# Sequence changes in a minibinder against a protein-histidine N-methyltransferase

The target was a protein-histidine N-methyltransferase from flowering plants (Mesangiospermae).

Target sequence: MESKQSDQAKEEIFRLFDEKPTSGLGFLDAERSLPPPPPPCLEVLASEVSPSAKYTVEPVNIGGLTLFKGRVSTQEVFTLTNSDLVPGKYEGGLKLWEGSLDLITTLSSEMQDGRLSFTGKRVLELGCGHGLPGIFACLKGASLVHFQDFNSEVLQYLTIPNVAVNIEKNSQCLGPDVEEGPVNTETRFFSGDWGEVHHVLSCVCSNEYNIRSRPQLDQAAGYDVILMAETVYSISALPNLYKLIKKCLSYPHGVVYMAAKKYYFGVGGGSRRFLALVEKDGAFVSSLVAEVADGSSNVREVWKLHLK

Starting minibinder: GLEGLTRRQLRRVVAQADINIDFFEFMIEDFEKKGRPEAHIQVVREWLQEWQNMKAEAERLLQ

Predicted structure:
């Protein structure tokens, strides 16, 4: 094999990865204990969250709106938890939230073209992190937005404060880009593993002293839109993610928007791996709605899934 | 080499190799289905072989 052609082919493929996928032993430098059992699924109540972490905000102009992105110290979050938080993903913010921005840009374009409306819709954001796509849906008139993340600490220290700041900022100023009064979206926050979190979504409705409960939206209808950014990186999690989507998506018109990279070395996943699972099952039609190839990193995509 | 690694580290090498081998096998299948250049597929085959070799050595040292 001639080295010049092999070197050129390697260069062309390396742009699919954040680093060279070689047999180096660098992965041993990260100290990892045995995986803990998954944490129990639970609802995190925004009214019971007291911000005590350093939390700062910065504006982000995206999708025709100004969103406010918060930051919290990942070191402080790690000292409060033995969770599955991966060091660097939240500290490297640009890489982790790039998919969220790609998703919002695509959602805005889909709305402009008449293919998507959030007005009156039920929305679920899976693996929400900062929650910016779900917040965008709130500001675009969704009737409810539920935020899910594996770690309750992410919801407590990042997602909930981000939602609160964005709601507050839009209530204080109704500029020319805001045609309605304050946002009145039901926001709820659920932590837990994708294999089990559907029990909490149902159980939360069932466990609210049902004599005065109005939980019909949580059980009977499912979600009209499911939003996912950077969720499909781990091969082992993909079957449970797909099962969750099928249990939660409103039949027959629910849609999924997924922002992801094609391949994630080291963890085995990617949009292509997830879509192969979806195609094999056969329940959905998938279509590529955006592709971001800026030449500096792995090609990023936004896919839409809908029921056949 | 893998000489000098603890048994715990060697088990981590095997676990990581299992993930990477499965990943590269999928990439080869996907590249073939999409008709990507053979030169690209051959690069991925080389990476696959490197991890297969590393797994085999780790398993040998664990015996």
């Amino acid at each position: 094999m001639e080295s010049k052609q092999s070197d050129q082919a390697k260069e062309e493929i390396f742009r699919l990865f954040d680093e060279k996928p070689t047999s180096g032993l660098g992965f041993l430098d990260a100290e990892r204990s045995l995986p803990p059992p998954p944490p129990p699924c639970l609802e995190v109540l925004a009214s019971e969250v007291s911000p005590s972490a350093k939390y700062t905000v910065e504006p982000v102009n995206i999708g025709g709106l100004t969103l406010f992105k918060g930051r919290v110290s990942t070191q402080e979050v790690f000292t409060l938890t033995n969770s599955d938080l991966v060091p660097g993903k939240y500290e490297g913010g640009l890489k982790l939230w790039e998919g969220s921005l790609d998703l919002i840009t695509t959602l805005s374009s889909e709305m402009q073209d008449g293919r998507l409306s959030f007005t009156g819709k039920r929305v679920l954001e899976l693996g929400c992190g900062h929650g910016l796509p779900g917040i965008f849906a709130c500001l675009k008139g969704a009737s409810l937005v539920h935020f899910q993340d594996f770690n309750s600490e992410v919801l407590q220290y990042l997602t909930i404060p981000n939602v609160a700041v964005n709601i507050e900022k839009n209530s204080q100023c109704l500029g020319p880009d805001v045609e309605e009064g304050p946002v009145n979206t039901e926001t709820r926050f659920f932590s837990g593993d994708w294999g089990e979190v559907h029990h909490v979504l149902s159980c939360v409705c069932s466990n609210e002293y049902n004599i005065r409960s109005r939980p019909q939206l949580d059980q009977a209808a499912g979600y009209d839109v499911i939003l996912m950014a950077e969720t499909v990186y781990s091969i082992s999690a993909l079957p449970n993610l797909y099962k969750l989507i099928k249990k939660c998506l409103s039949y027959p018109h629910g849609v999924v928007y997924m922002a992801a990279k094609k391949y994630y070395f080291g963890v085995g996943g990617g949009s292509r791996r997830f879509l192969a699972l979806v195609e094999k099952d056969g329940a959905f039609v998938s279509s590529l709605v955006a592709e971001v190839a800026d030449g500096s990193s792995n090609v990023r995509e936004v896919w839409k899934l809908h029921l056949k | 080499g893998l000489e000098g690694l603890t048994r715990r580290q060697l088990r981590r090498v095997v676990a990581q190799a299992d993930i990477n081998i499965d990943f590269f096998e999928f990439m080869i299948e996907d590249f073939e289905k999409k008709g990507r250049p053979e030169a690209h597929i051959q690069v991925v085959r080389e990476w696959l072989q490197e991890w297969q070799n590393m797994k085999a050595e780790a398993e040998r040292l664990l015996q």

All structures and binding outcomes described here were estimated by computation, and none was measured.

Trial 1. R12H/K34I changed the first helix of the starting design, the initial reference. Binder R12 had hydrogen-bonded to the backbone of target F27 and L28 and rested against L28, while binder K34 lay near the like charge of target R272. The binder with R12H/K34I was predicted to outbind the reference by a wide margin and replaced it. H12 lost the hydrogen bonds but lay against both F27 and L28, and I34 only grazed R272. Binder D30 gained a salt bridge with R272, and binder F31 reached target I13. Removing the lysine may have relieved repulsion and freed R272 to pair with D30, although neither change was tested alone.

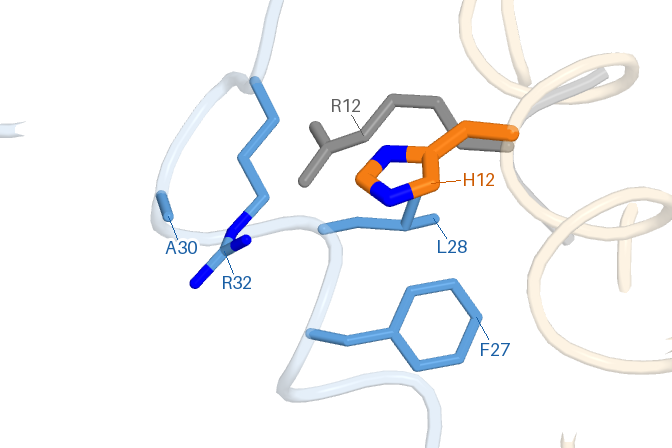
R12H near target F27 and L28, with the old side chain in gray, the new one in orange and target residues in blue. Throughout, dashed lines are the polar contacts of just the one model drawn; the text counts only contacts that most of the models share.

Trial 2. M27Y/D30N replaced binder M27, which contacted target F17 and Y263, and binder D30, which hydrogen-bonded to Y263 and paired with R272. With these changes, modelled binding came out much weaker than for the reference, which was kept. Y27 still touched F17 but traded Y263 for target N298 and a hydrogen bond to the backbone of V299. N30 made only a glancing contact with V299, and binder F26 lost target R272. The bulkier ring, the missing negative charge or both could have disturbed this region.

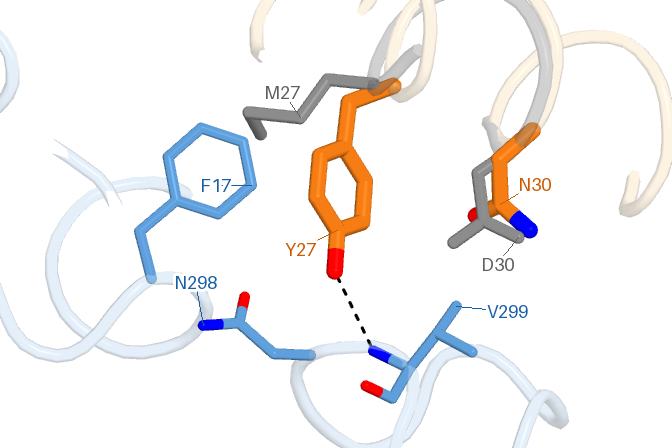
M27Y/D30N with target F17, N298 and V299, the old binder superimposed on the new pose.

Trial 3. F24S removed a ring in the binder's first helix that lay against target P21 and F265. The predicted outcome was a large loss of binding, and the change was dropped. S24 made no consistent contact with the target. Binder N20 also lost F265, and the salt bridge between binder D30 and target R272 disappeared. A small polar side chain probably could not cover the nonpolar surface of the proline and phenylalanine.

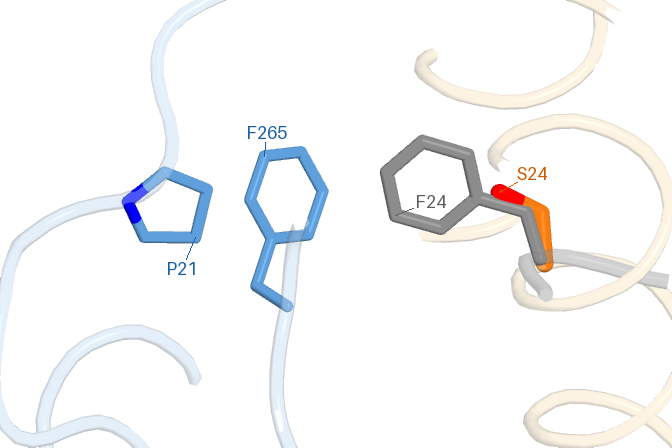
F24S beside target P21 and F265.

Trial 4. F23G removed the side chain of a first-helix binder residue nestled among target F17, Y263, Y264, F265 and G268. The binder with F23G was predicted to fall far short of the reference and was discarded. No reliable binding pose was obtained. Glycine would leave this largely aromatic pocket empty and might also destabilize the helix.

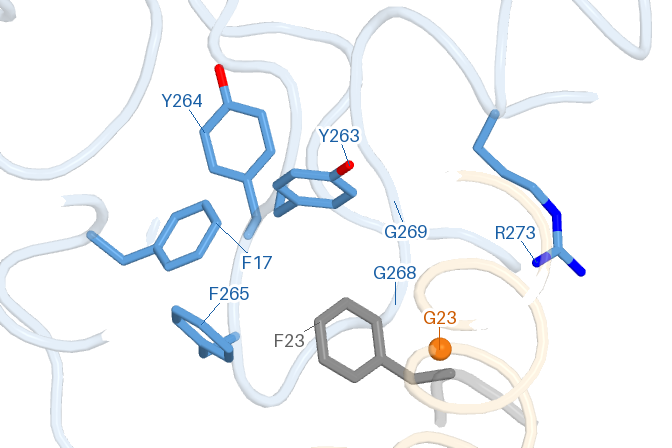
F23G among target F17, Y263, Y264, F265 and G268.

Trial 5. F23V placed a smaller, branched hydrophobic residue at the same binder position, in place of the ring that met target F17 and the Y263–G268 loop. With F23V, computed binding came out much weaker than for the reference, which stood. The binder again could not be placed with confidence. Hydrophobicity alone seemed insufficient, perhaps because valine lacks the reach and flat face of phenylalanine.

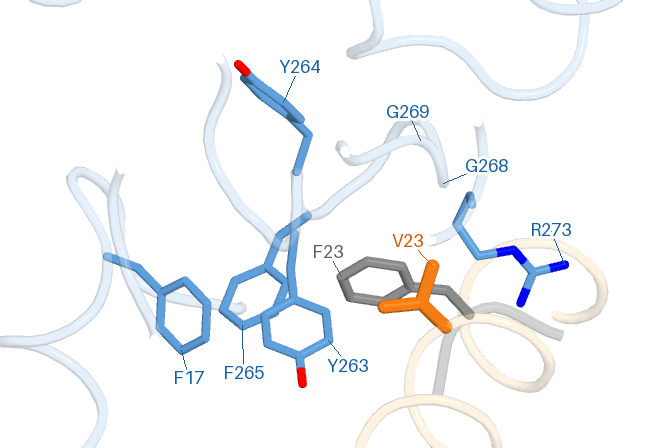
F23V with target F17, Y263, Y264 and F265.

Trial 6. F23H exchanged the binder's phenyl ring in that aromatic pocket for a smaller, polar ring. The outcome was a large predicted loss of binding, and the reference was unchanged. H23 retained target Y263 and G268 but not F17, Y264 or F265. Binder F24 also lost target P21, and binder D30 no longer lay against R272. Histidine apparently filled only part of the pocket, and burying its ring nitrogens may have carried a cost.

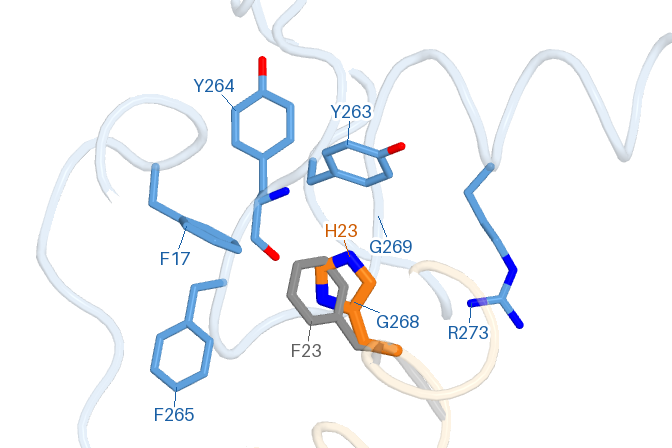
F23H with target F17, Y263, F265 and G268.

Trial 7. N20M/K33Y replaced binder N20, which touched target F265, and binder K33, which formed a salt bridge with target E279. The binder with this pair was predicted to underperform the reference severely and was set aside. Its pose was too uncertain for new contacts to be assigned. Tyrosine could not preserve the charge pair, and methionine may have crowded F265, but their effects could not be separated.

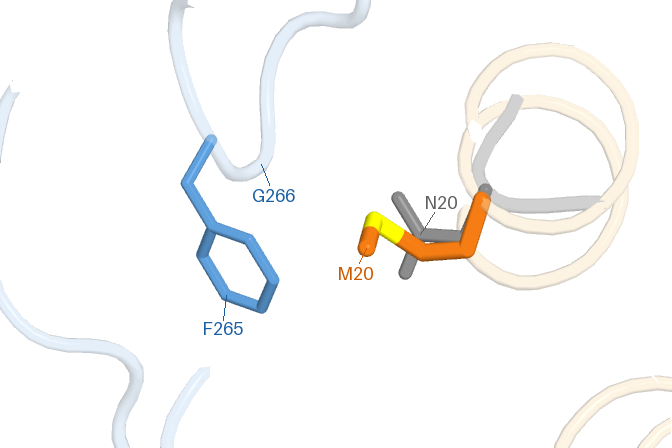
N20M near target F265 and G266.

Trial 8. R36E reversed a charge in the loop between the binder's helices, where R36 had rested against target L16. With R36E, predicted binding came out stronger than for the reference, and this design became the new reference. E36 had no persistent contact with the target, while binder F24 lost target P21 and binder F31 lost target I13. The contacts did not explain the gain.

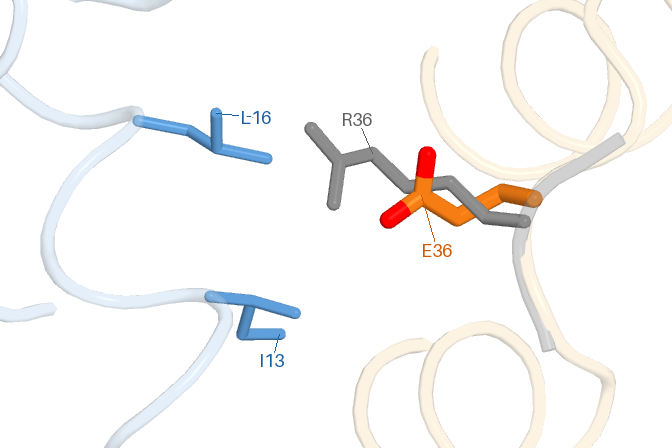
R36E near target I13 and L16.

Trial 9. M27V shortened the binder side chain that lay against target F17 and Y263. The computed outcome was a gain in binding, and the change was carried forward. V27 kept both partners, binder F24 regained target P21, and binder W51 came to rest against target T22. A compact hydrophobic residue may have let its neighbours settle more closely. This reading was consistent with the predicted loss for the larger tyrosine in trial 2, although D30 had changed there too.

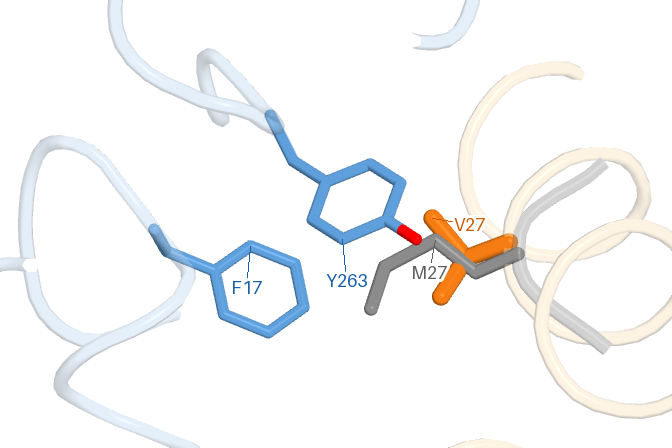
M27V beside target F17 and Y263.

Trial 10. F23Y/I34V added a hydroxyl to the binder ring enclosed by target F17 and the Y263–G268 loop, and trimmed binder I34, which only brushed target Y263 and R272. The binder with F23Y/I34V was expected to bind far more weakly than the reference and was not retained. No dependable pose emerged. Given the earlier sensitivity of position 23, a poorly accommodated hydroxyl was the likelier cause, but a contribution from I34V could not be excluded.

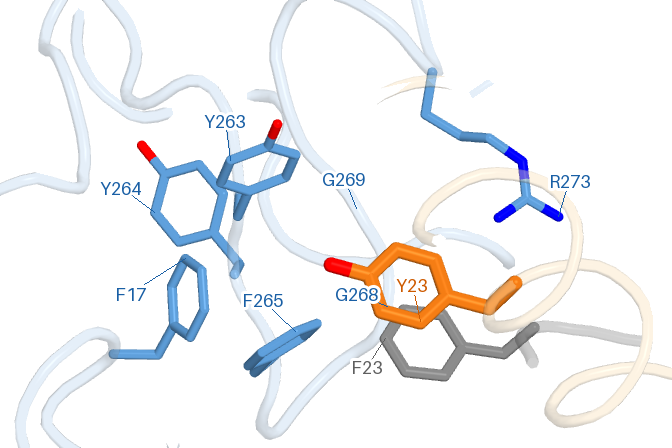
F23Y with target F17, Y263, Y264 and F265.

Trial 11. F23N put a short amide where the binder's ring had contacted target F17, Y263, Y264, F265 and G268. With F23N, modelled binding came out weaker than for the reference, which remained in place. N23 hydrogen-bonded to the backbone of Y264 and touched G268, but lost the other contacts. Binder F24 picked up target F17, while binder W51 lost F265. The hydrogen bond may have partly offset the missing ring, since the predicted loss was milder than in the other trials at this position.

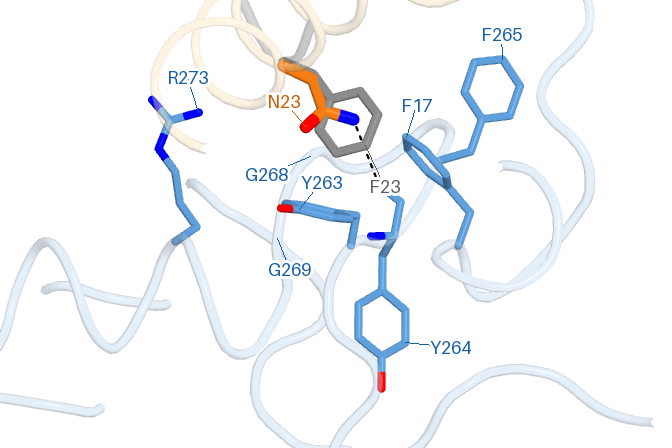
F23N with target F17, Y264, F265 and G268.

Trial 12. R8E/F26R changed binder R8, in marginal contact with target S33, and binder F26, which lay across target R272, R273 and A276. The predicted outcome was a large loss of binding, and neither change was kept. The complex could not be modelled with confidence. An arginine facing R272 and R273 would be expected to repel them, whereas a phenyl ring can lie along their side chains. F26R was thus the more plausible cause, though it was not isolated.

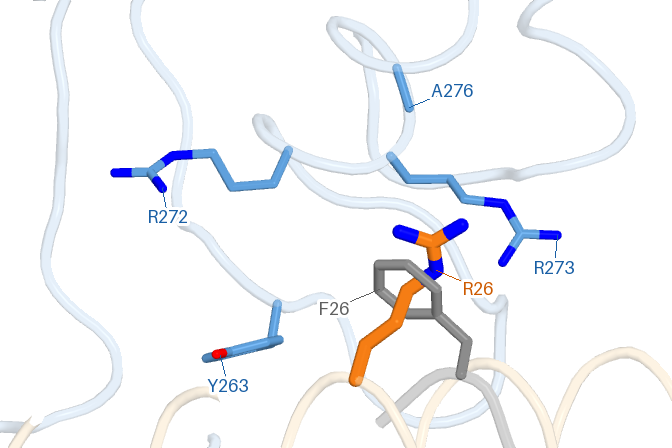
F26R facing target R272, R273 and A276.

Trial 13. Q16L/F26Y replaced binder Q16, which touched target F27 and hydrogen-bonded to the backbone of G266, and added a hydroxyl to binder F26 beside target R272, R273 and A276. The binder with these changes was predicted to trail the reference by a wide margin and was dropped. The pose shifted, leaving binder L16 without a stable contact and Y26 against target Y263 and R273. Binder L2, L5 and H12 lost target L25, L28 and F27, respectively. New interactions, including a salt bridge from binder D30 to target K262, apparently did not compensate. Leucine's inability to replace the hydrogen bond may have loosened the binder, but the added hydroxyl could also have contributed.

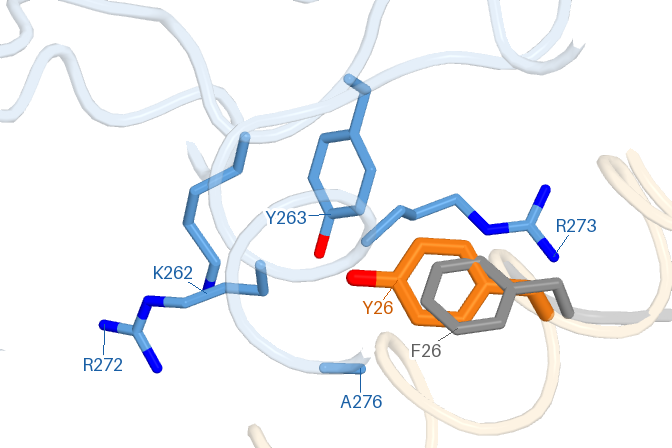
F26Y with target Y263, R272, R273 and A276.

Trial 14. V13T introduced a hydroxyl, with little change in size, where the binder's first helix met target F27 and L28. With V13T, computed binding came out weaker than for the reference, and valine was retained. T13 kept F27 but lost L28. Binder E50 gained a hydrogen bond to target S23, while the salt bridge between binder D30 and target R272 was lost. The polar group probably suited this hydrophobic patch less well than the methyl it replaced.

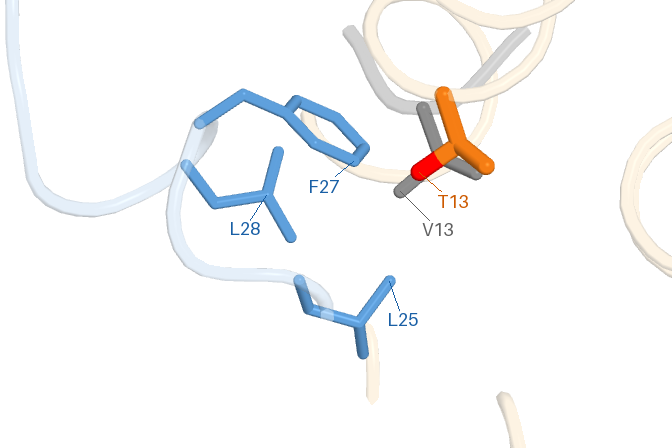
V13T beside target L25, F27 and L28.

The best design was that of trial 9, carrying R12H/M27V/K34I/R36E. It had a confidently modelled interface and was predicted to bind far better than the starting design.

Final minibinder: GLEGLTRRQLRHVVAQADINIDFFEFVIEDFEKIGEPEAHIQVVREWLQEWQNMKAEAERLLQ

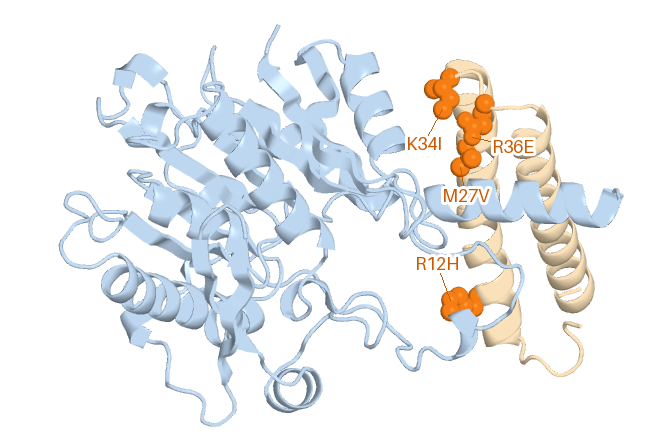
The final complex, with the target in pale blue, the binder in pale orange and the side chains that differ from the start as orange spheres.

Overall, the predictions favored a nonpolar core on the binder's first helix: F23 in the pocket formed by target F17 and the Y263–G268 loop, F24 against target P21 and F265, a compact V27 beside target F17 and Y263, and a hydrophobic V13 on target F27 and L28. Smaller or more polar residues at binder positions 13, 23 and 24 were disfavored. Evidence from paired changes also supported keeping binder F26 across target R272 and R273, an acidic D30 paired with R272, Q16 bonded to the backbone of target G266, and N20 and K33 facing target F265 and E279. It further suggested avoiding positive charge at binder positions 26 and 34, near the target's arginines. Histidine at binder position 12 was favored only as part of a pair, and glutamate at 36 for no evident structural reason. In the second helix, binder H40, V43, W47, W51 and M54 lined the target surface from A9 to F27, but their importance was not tested.